# An Antibody Fv on an Actinomycete Polyketide Synthase, One Substitution at a Time

The target is a polyketide synthase from Actinomycetes; the chain used here may be a single domain of it. The binder is an antibody Fv, a heavy and a light variable domain. Every structure and every binding effect described below was computed, and none was measured.

Target sequence: MRYQALMVRRFDEADADAVAGVFADHDATGLPARLGVAQRTLFHYQGLYFHLVQSDVEFLPRLYDARNDALIQDIDAKLRGYLRPYRKNEPAMAQSQATSFYQWHA

Starting binder, heavy and light chains: VH: QVQLVQSGAEVKKPGSSVKVSCKASGGNLSNLTFIWVRQAPGQGLEWMGRIDAYDDFTNYAQKFQGRVTITADKSTTTAYMELSSLRSEDTAVYYCARRHNSPAGMVIGDWGQGTLVTVSS VL: DIQMTQSPSTLSASVGDRVTITCRASQSIHNLLAWYQQKPGKAPKLLIYKTDNLESGVPSRFSGSGSGTEFTLTISSLQPDDFATYYCQQYFRVSLTFGQGTKLEIK

Residues are numbered sequentially along each chain, so the antibody numbers do not follow a standard antibody scheme.

## The site

The binder sat on two stretches of the target. One ran from Asp12 to Asp25, beginning as a loop and continuing as a helix. The other ran from Lys78 to Arg84, a helix end leading into a loop. The surface was mixed: acids at Asp12, Asp15, Asp17 and Asp25, bases at Lys78, Arg80 and Arg84, and small or nonpolar residues such as Ala18, Gly21 and Val22 between them.

In the starting design, the heavy chain handled much of the charge. Its Asp52 and Asp55 formed salt bridges with target Arg84, and its Arg99 formed one with target Asp12. The light chain covered the less polar ground, with Leu32 against Asp17 and Ala18, and Phe92 against Ala18, Gly21 and Val22.

Each step below made one substitution in the running best, the strongest predicted design up to that point.

## Step 1: heavy Asp56Gln

Heavy Asp56 sits in the second heavy-chain loop, CDR-H2. In the starting design it made only a glancing contact with target Lys88. The substitution to glutamine removed its negative charge but kept a polar side chain.

The change was predicted to be neutral, and the starting design remained the running best. Gln56 had no lasting contact with the target. The original contact was probably too loose for its loss to matter, even though the charges were opposite.

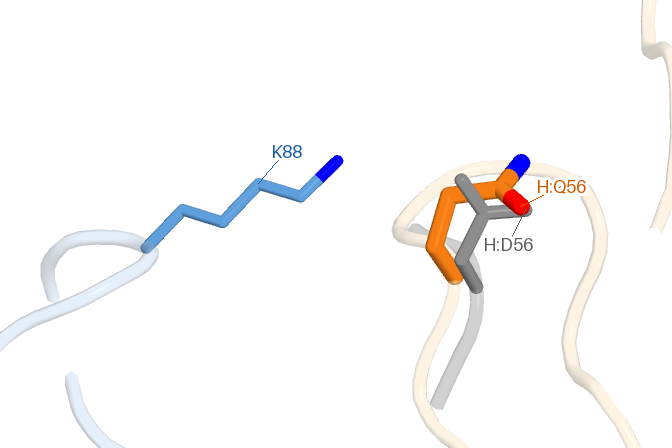
Heavy Asp56Gln near target Lys88, with the old side chain in gray, the new one in orange and the target in blue. These views use one predicted model apiece and draw its polar contacts as dashes; the text follows the consensus of the predictions, so the two can differ.

## Step 2: heavy Thr33Arg

Heavy Thr33, in the first heavy-chain loop (CDR-H1), just brushed target Asp12. Arginine is much longer and carries a positive charge.

This substitution was predicted to be beneficial, and the design with Arg33 became the running best. Arg33 lay against Asp12 and formed salt bridges with both Asp12 and Asp15, though it also came near the like-charged Arg84. Heavy Arg50 gained a side-chain hydrogen bond to the backbone of Gly81. A likely reason is that the longer side chain reached target surface that threonine could not, with opposite charge as a possible further help.

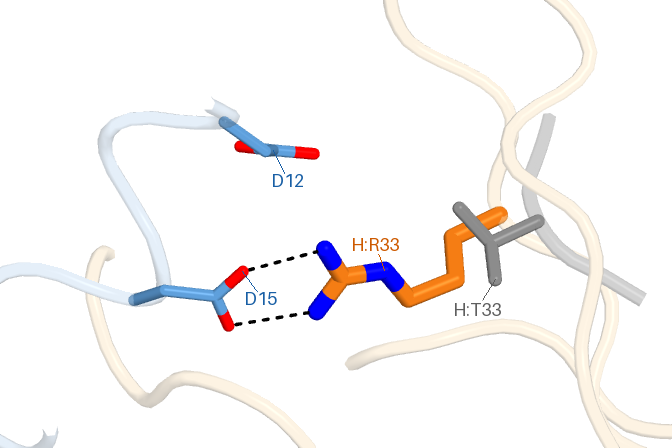
Heavy Thr33Arg beside target Asp12 and Asp15.

## Step 3: light Phe92Lys

Light Phe92 is in the third light-chain loop, CDR-L3. Its ring packed on target Gly21 and Val22, while its backbone hydrogen-bonded to Tyr82. Lysine replaced the ring with a flexible, charged chain.

Computed binding went down by a large margin, so Phe92 stayed. Lys92 kept the backbone hydrogen bond and gained a salt bridge with Asp25, but the packing on Gly21 and Val22 was gone. Light His30 also lost its packing on Gly21. The new salt bridge apparently did not make up for putting a charged chain where a nonpolar one had been.

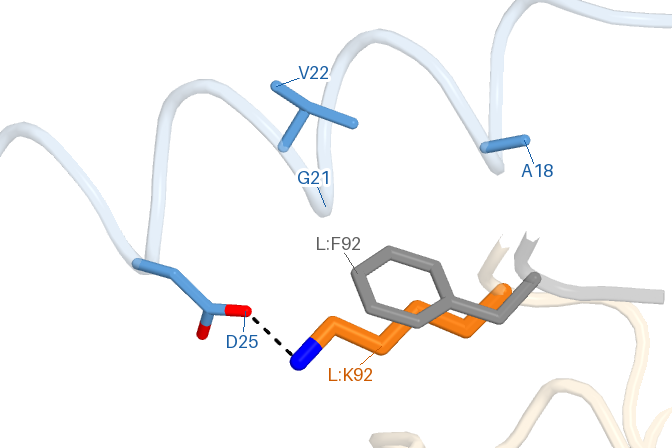
Light Phe92Lys near target Ala18, Gly21, Val22 and Asp25.

## Step 4: light Leu32Asp

Light Leu32, in the first light-chain loop (CDR-L1), rested on target Asp17 and Ala18. Aspartate is shorter, and it brought a negative charge to a spot beside an acid.

The modelled interface deteriorated sharply, and the running best was unchanged. The binder also settled in a different position on the target, where Asp32 formed a salt bridge with Arg67. Loss of nonpolar contact and repulsion from Asp17 could both have disfavored the original placement, but the shift makes a residue-by-residue explanation uncertain.

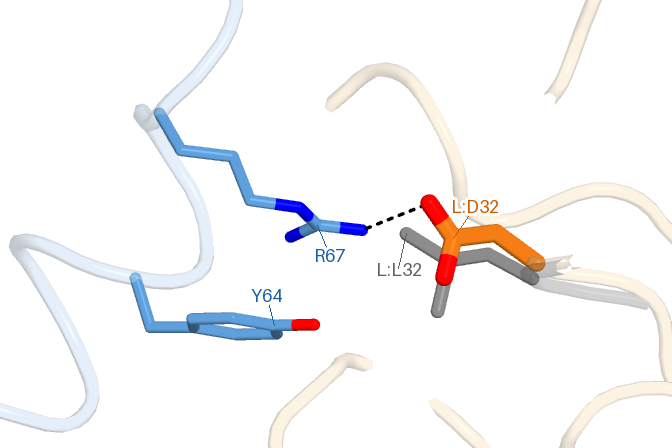
Light Leu32Asp with the old binder laid onto the new pose, near target Tyr64 and Arg67.

## Step 5: heavy Arg99Asn

Heavy Arg99, in the third heavy-chain loop (CDR-H3), formed a salt bridge with target Asp12 and packed on Ala14. Asparagine is shorter and uncharged.

Predicted binding was about the same, and Arg99 was retained. Asn99 made only slight contact with Ala14, and a salt bridge between heavy Asp56 and target Lys88 disappeared as well. Heavy Arg33 also paired with Asp12, which may be why losing one of two positive partners cost so little.

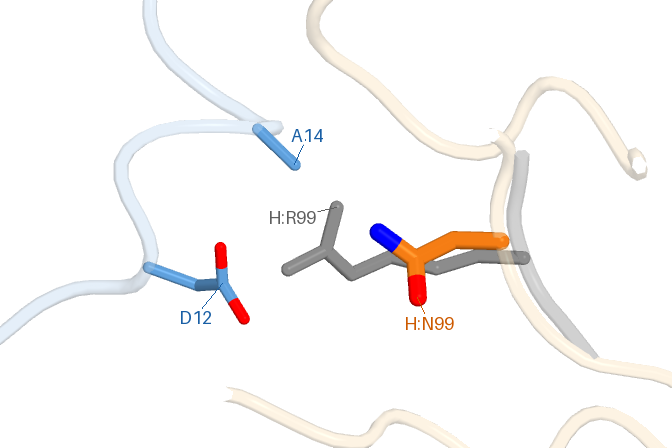
Heavy Arg99Asn near target Asp12 and Ala14.

## Step 6: light Arg93Phe

Light Arg93, also in CDR-L3, packed along target Lys78 despite their matching positive charges. Phenylalanine offered an uncharged aromatic ring instead.

The substitution was predicted to be harmless but no improvement, so Arg93 stayed. Phe93 still packed on Lys78. On the heavy chain, Arg33 lost its packing on Asp12 and its salt bridge with Asp15, while Arg99 gained a salt bridge with Asp15. These shifts may have offset any benefit from removing the like charge.

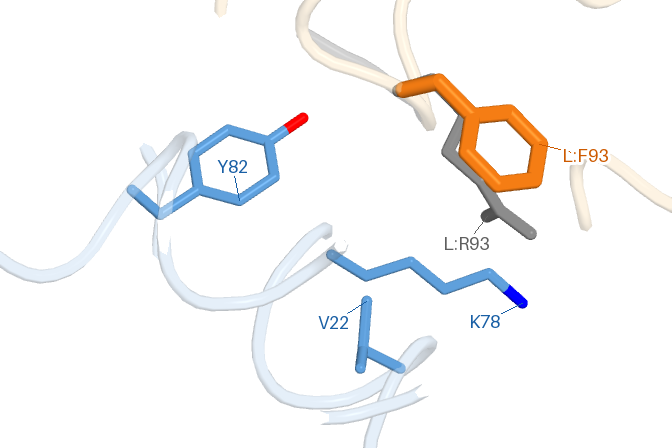
Light Arg93Phe near target Val22, Lys78 and Tyr82.

## Step 7: light Phe92Tyr

This step returned to light Phe92, which packed on target Gly21 and Val22 and held Tyr82 through its backbone. Tyrosine keeps the aromatic ring and adds a hydroxyl group.

The change was predicted to be deleterious, though less severely than lysine at this position. Tyr92 preserved the packing and the backbone hydrogen bond, and even gained a hydrogen bond to Asp25. The contacts therefore do not explain the decline. One possibility is that a polar group is costly in this largely nonpolar spot. Phe92 remained in the running best.

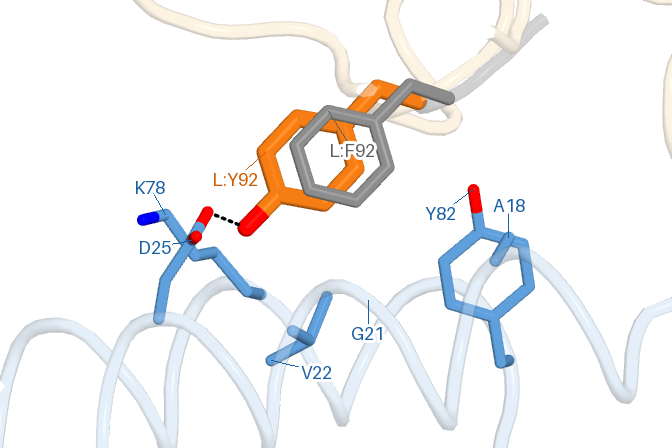
Light Phe92Tyr near target Ala18, Gly21, Val22, Asp25, Lys78 and Tyr82.

## Step 8: heavy Gly105Trp

Heavy Gly105 is in CDR-H3, where its backbone hydrogen-bonded to the backbone of target Ala14. Tryptophan put the largest natural side chain where there had been none.

Computed binding fell, and the glycine was kept. Trp105 packed on Ala14 and Ala16, but the backbone hydrogen bond was gone. Around it, Arg33 lost its salt bridge with Asp15, while heavy Arg50 and Arg99 each gained one. The extra bulk probably disturbed a close backbone contact, and the new packing did not compensate.

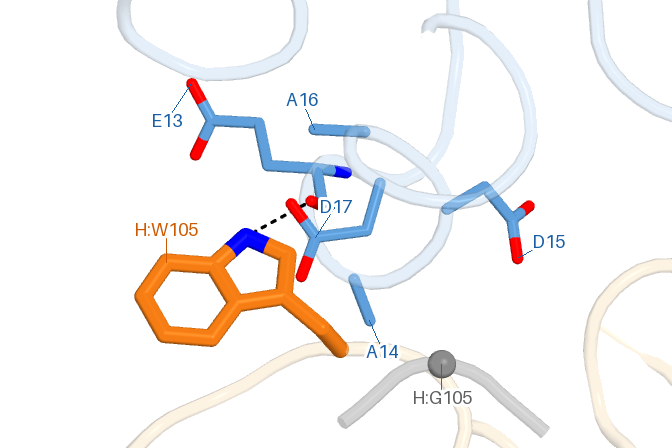
Heavy Gly105Trp near target Glu13, Ala14, Asp15, Ala16 and Asp17.

## Step 9: light Leu32Gly

Light Leu32 came up again, still resting on target Asp17 and Ala18. Glycine removed its side chain entirely without adding charge.

The substitution was predicted to be strongly harmful, and leucine stayed. Gly32 had no lasting contact with the target. Two salt bridges appeared elsewhere, from heavy Arg99 to Asp15 and from light Arg93 to Asp25, while heavy Arg33 lost its contacts with Asp12 and Asp15. The missing nonpolar bulk is the simplest explanation, and here no new charge was involved.

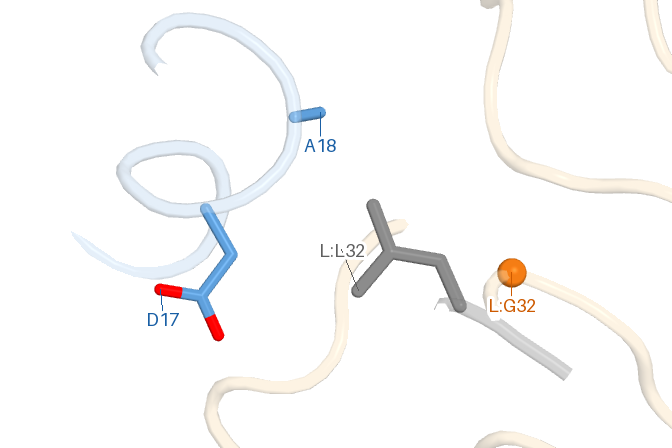
Light Leu32Gly near target Asp17 and Ala18.

## Step 10: heavy Arg33Tyr

Heavy Arg33, carried forward from step 2, packed on target Asp12 and bridged to Asp12 and Asp15. Tyrosine is also large, but aromatic and uncharged.

Predicted binding barely moved, so Arg33 kept its place. Tyr33 only grazed Asp12 and Arg84, and heavy Asp52 now packed on Arg84. The salt bridges of Arg33 thus did not appear essential. Size may account for part of its earlier advantage over threonine, although the sparse contacts of Tyr33 leave that open.

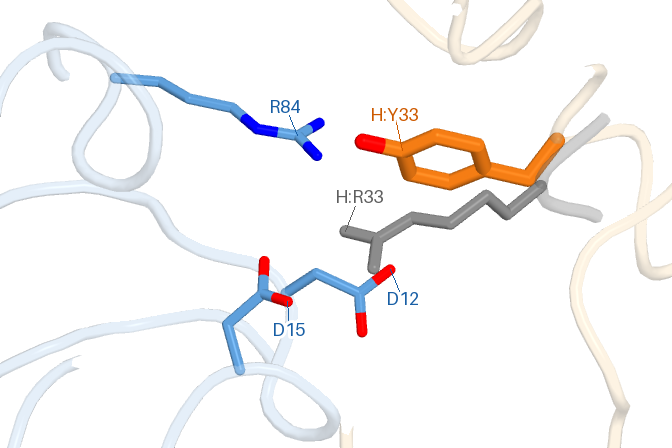
Heavy Arg33Tyr near target Asp12, Asp15 and Arg84.

## Step 11: heavy Arg50Gly

Heavy Arg50, in CDR-H2, used its side chain to hydrogen-bond to the backbone of target Gly81, but it also sat close to the like-charged Arg84. Glycine removed both interactions.

The result was predicted to be neutral, leaving the running best as it was. Gly50 had no steady contact of its own. Heavy Asn59 now hydrogen-bonded to the backbone of Gly81, and heavy Asp52 and Asp55 packed on Arg84. This replacement, together with relief from the like charge, may have balanced what was lost.

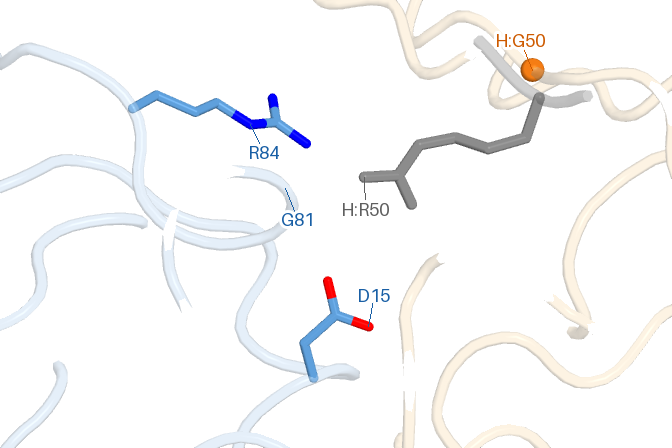
Heavy Arg50Gly near target Asp15, Gly81 and Arg84.

## Step 12: light Arg93Lys

Light Arg93 still packed on target Lys78 in the running best. Lysine kept the positive charge on a different side chain.

Predicted binding again stayed level, and Arg93 was retained. Lys93 touched Lys78 and Tyr82 only lightly. With the charge unchanged, the swap left like charges facing each other, so a small effect is unsurprising.

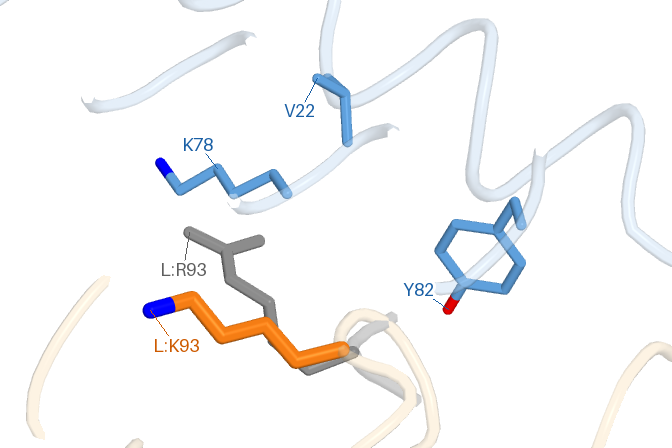
Light Arg93Lys near target Val22, Lys78 and Tyr82.

## Step 13: light Phe92Leu

Light Phe92 still packed on target Gly21 and Val22, with its backbone bonded to Tyr82. Leucine is smaller and not aromatic, but fully nonpolar.

The modelled interface improved, and the design with Leu92 became the running best. Leu92 kept the backbone hydrogen bond but packed steadily only on Gly21, and the salt bridge between heavy Asp56 and Lys88 was lost. Counting contacts would not have predicted a gain. A smaller nonpolar side chain may simply fit this spot better.

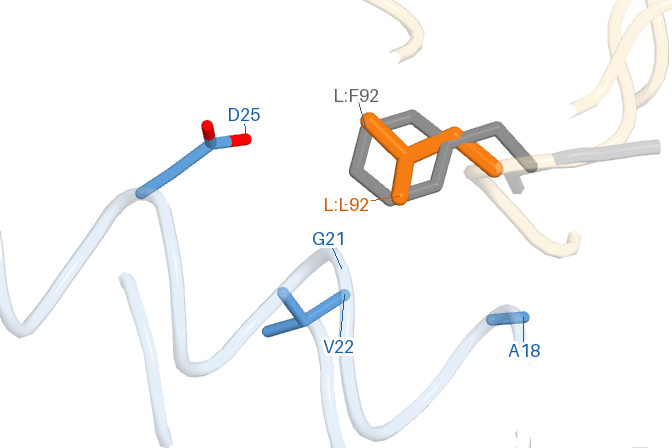
Light Phe92Leu near target Ala18, Gly21, Val22 and Asp25.

## Step 14: light Arg93Leu

Light Arg93, now next to Leu92, still packed on the like-charged target Lys78. Leucine kept some nonpolar reach and dropped the charge.

Predicted binding was stronger, and the design with Leu93 became the running best. Leu93 packed on Lys78, and the backbone of light Tyr91 gained a hydrogen bond to Tyr82. Heavy Arg33 lost its salt bridge with Asp15, while Arg99 gained one. Removing the like charge may have helped, but phenylalanine had removed it too without a gain, so leucine's shape or the new neighbor at position 92 may also matter.

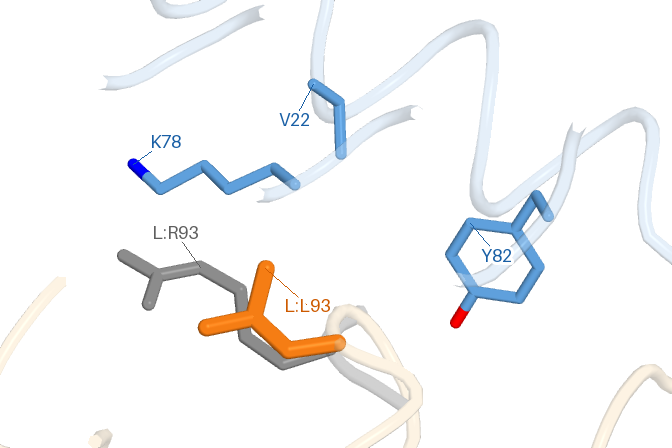
Light Arg93Leu near target Val22, Lys78 and Tyr82.

## Step 15: light Leu32Ala

Light Leu32 still covered target Asp17 and Ala18. Alanine stayed nonpolar but was much smaller.

The substitution was predicted to be highly deleterious, so leucine was retained. Ala32 made no steady contact with the target, although heavy Arg99 gained a side-chain hydrogen bond to the backbone of Ala14. Being nonpolar was apparently not enough without the size to reach the surface.

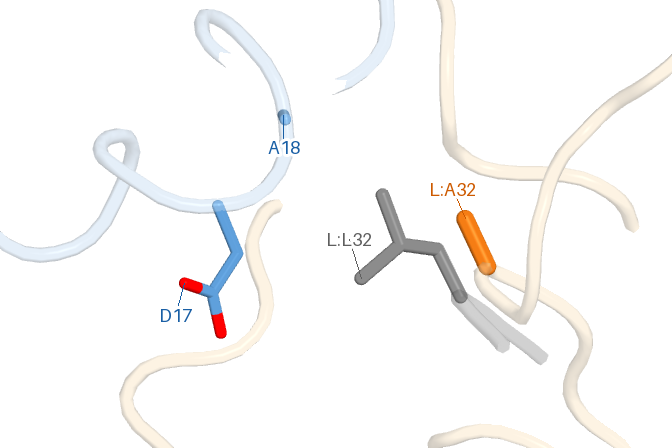
Light Leu32Ala near target Asp17 and Ala18.

## The final design

The best design overall was the one reached at step 14. It carried heavy Thr33Arg, light Phe92Leu and light Arg93Leu, and its predicted binding was far stronger than that of the starting design.

Final binder, heavy and light chains: VH: QVQLVQSGAEVKKPGSSVKVSCKASGGNLSNLRFIWVRQAPGQGLEWMGRIDAYDDFTNYAQKFQGRVTITADKSTTTAYMELSSLRSEDTAVYYCARRHNSPAGMVIGDWGQGTLVTVSS VL: DIQMTQSPSTLSASVGDRVTITCRASQSIHNLLAWYQQKPGKAPKLLIYKTDNLESGVPSRFSGSGSGTEFTLTISSLQPDDFATYYCQQYLLVSLTFGQGTKLEIK

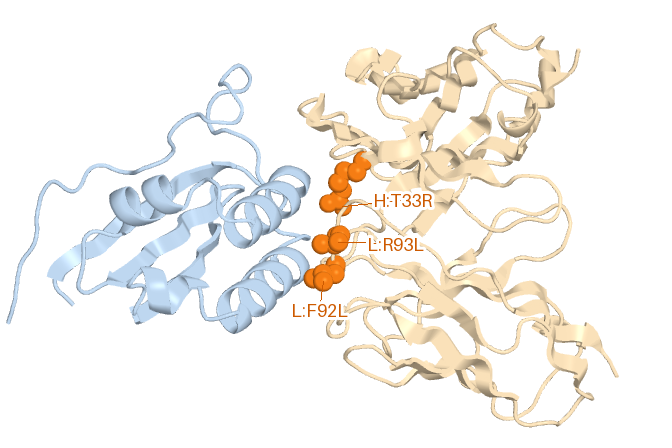
The whole final complex, with the target in pale blue, the binder in pale orange and the side chains that differ from the start as orange spheres.

## What this target wants from a binder

The predictions favor a light chain that presents nonpolar side chains of the right size. Position 32 was the most demanding: leucine covered Asp17 and Ala18, while alanine, glycine and aspartate were all far worse. It needs nonpolar bulk, and both small and acidic residues are best avoided.

Light position 92, facing Gly21 and Val22, favored leucine over phenylalanine. Tyrosine was worse than phenylalanine and lysine far worse, even though both gained a polar contact with Asp25. A new hydrogen bond or salt bridge there is a poor trade for a purely nonpolar side chain.

Light position 93, beside Lys78, also favored leucine. Arginine, lysine and phenylalanine were about equal to one another, so avoiding positive charge is sensible but not the whole answer. Leucine was tried there only after position 92 had changed.

On the heavy chain, position 33 favored arginine over threonine near Asp12 and Asp15, but tyrosine did about as well as arginine. A larger side chain seems useful, and a positive charge looks optional. At position 105, beside Ala14, glycine was favored over bulky tryptophan, the only alternative tried.

Heavy positions 50, 56 and 99 each tolerated the one substitution tested, despite some lost charged contacts. Those changes were made singly, so the predictions do not show whether they could be combined. The heavy-chain acids at 52 and 55, which pair with Arg84, were never varied; keeping them is reasonable, but their importance remains untested.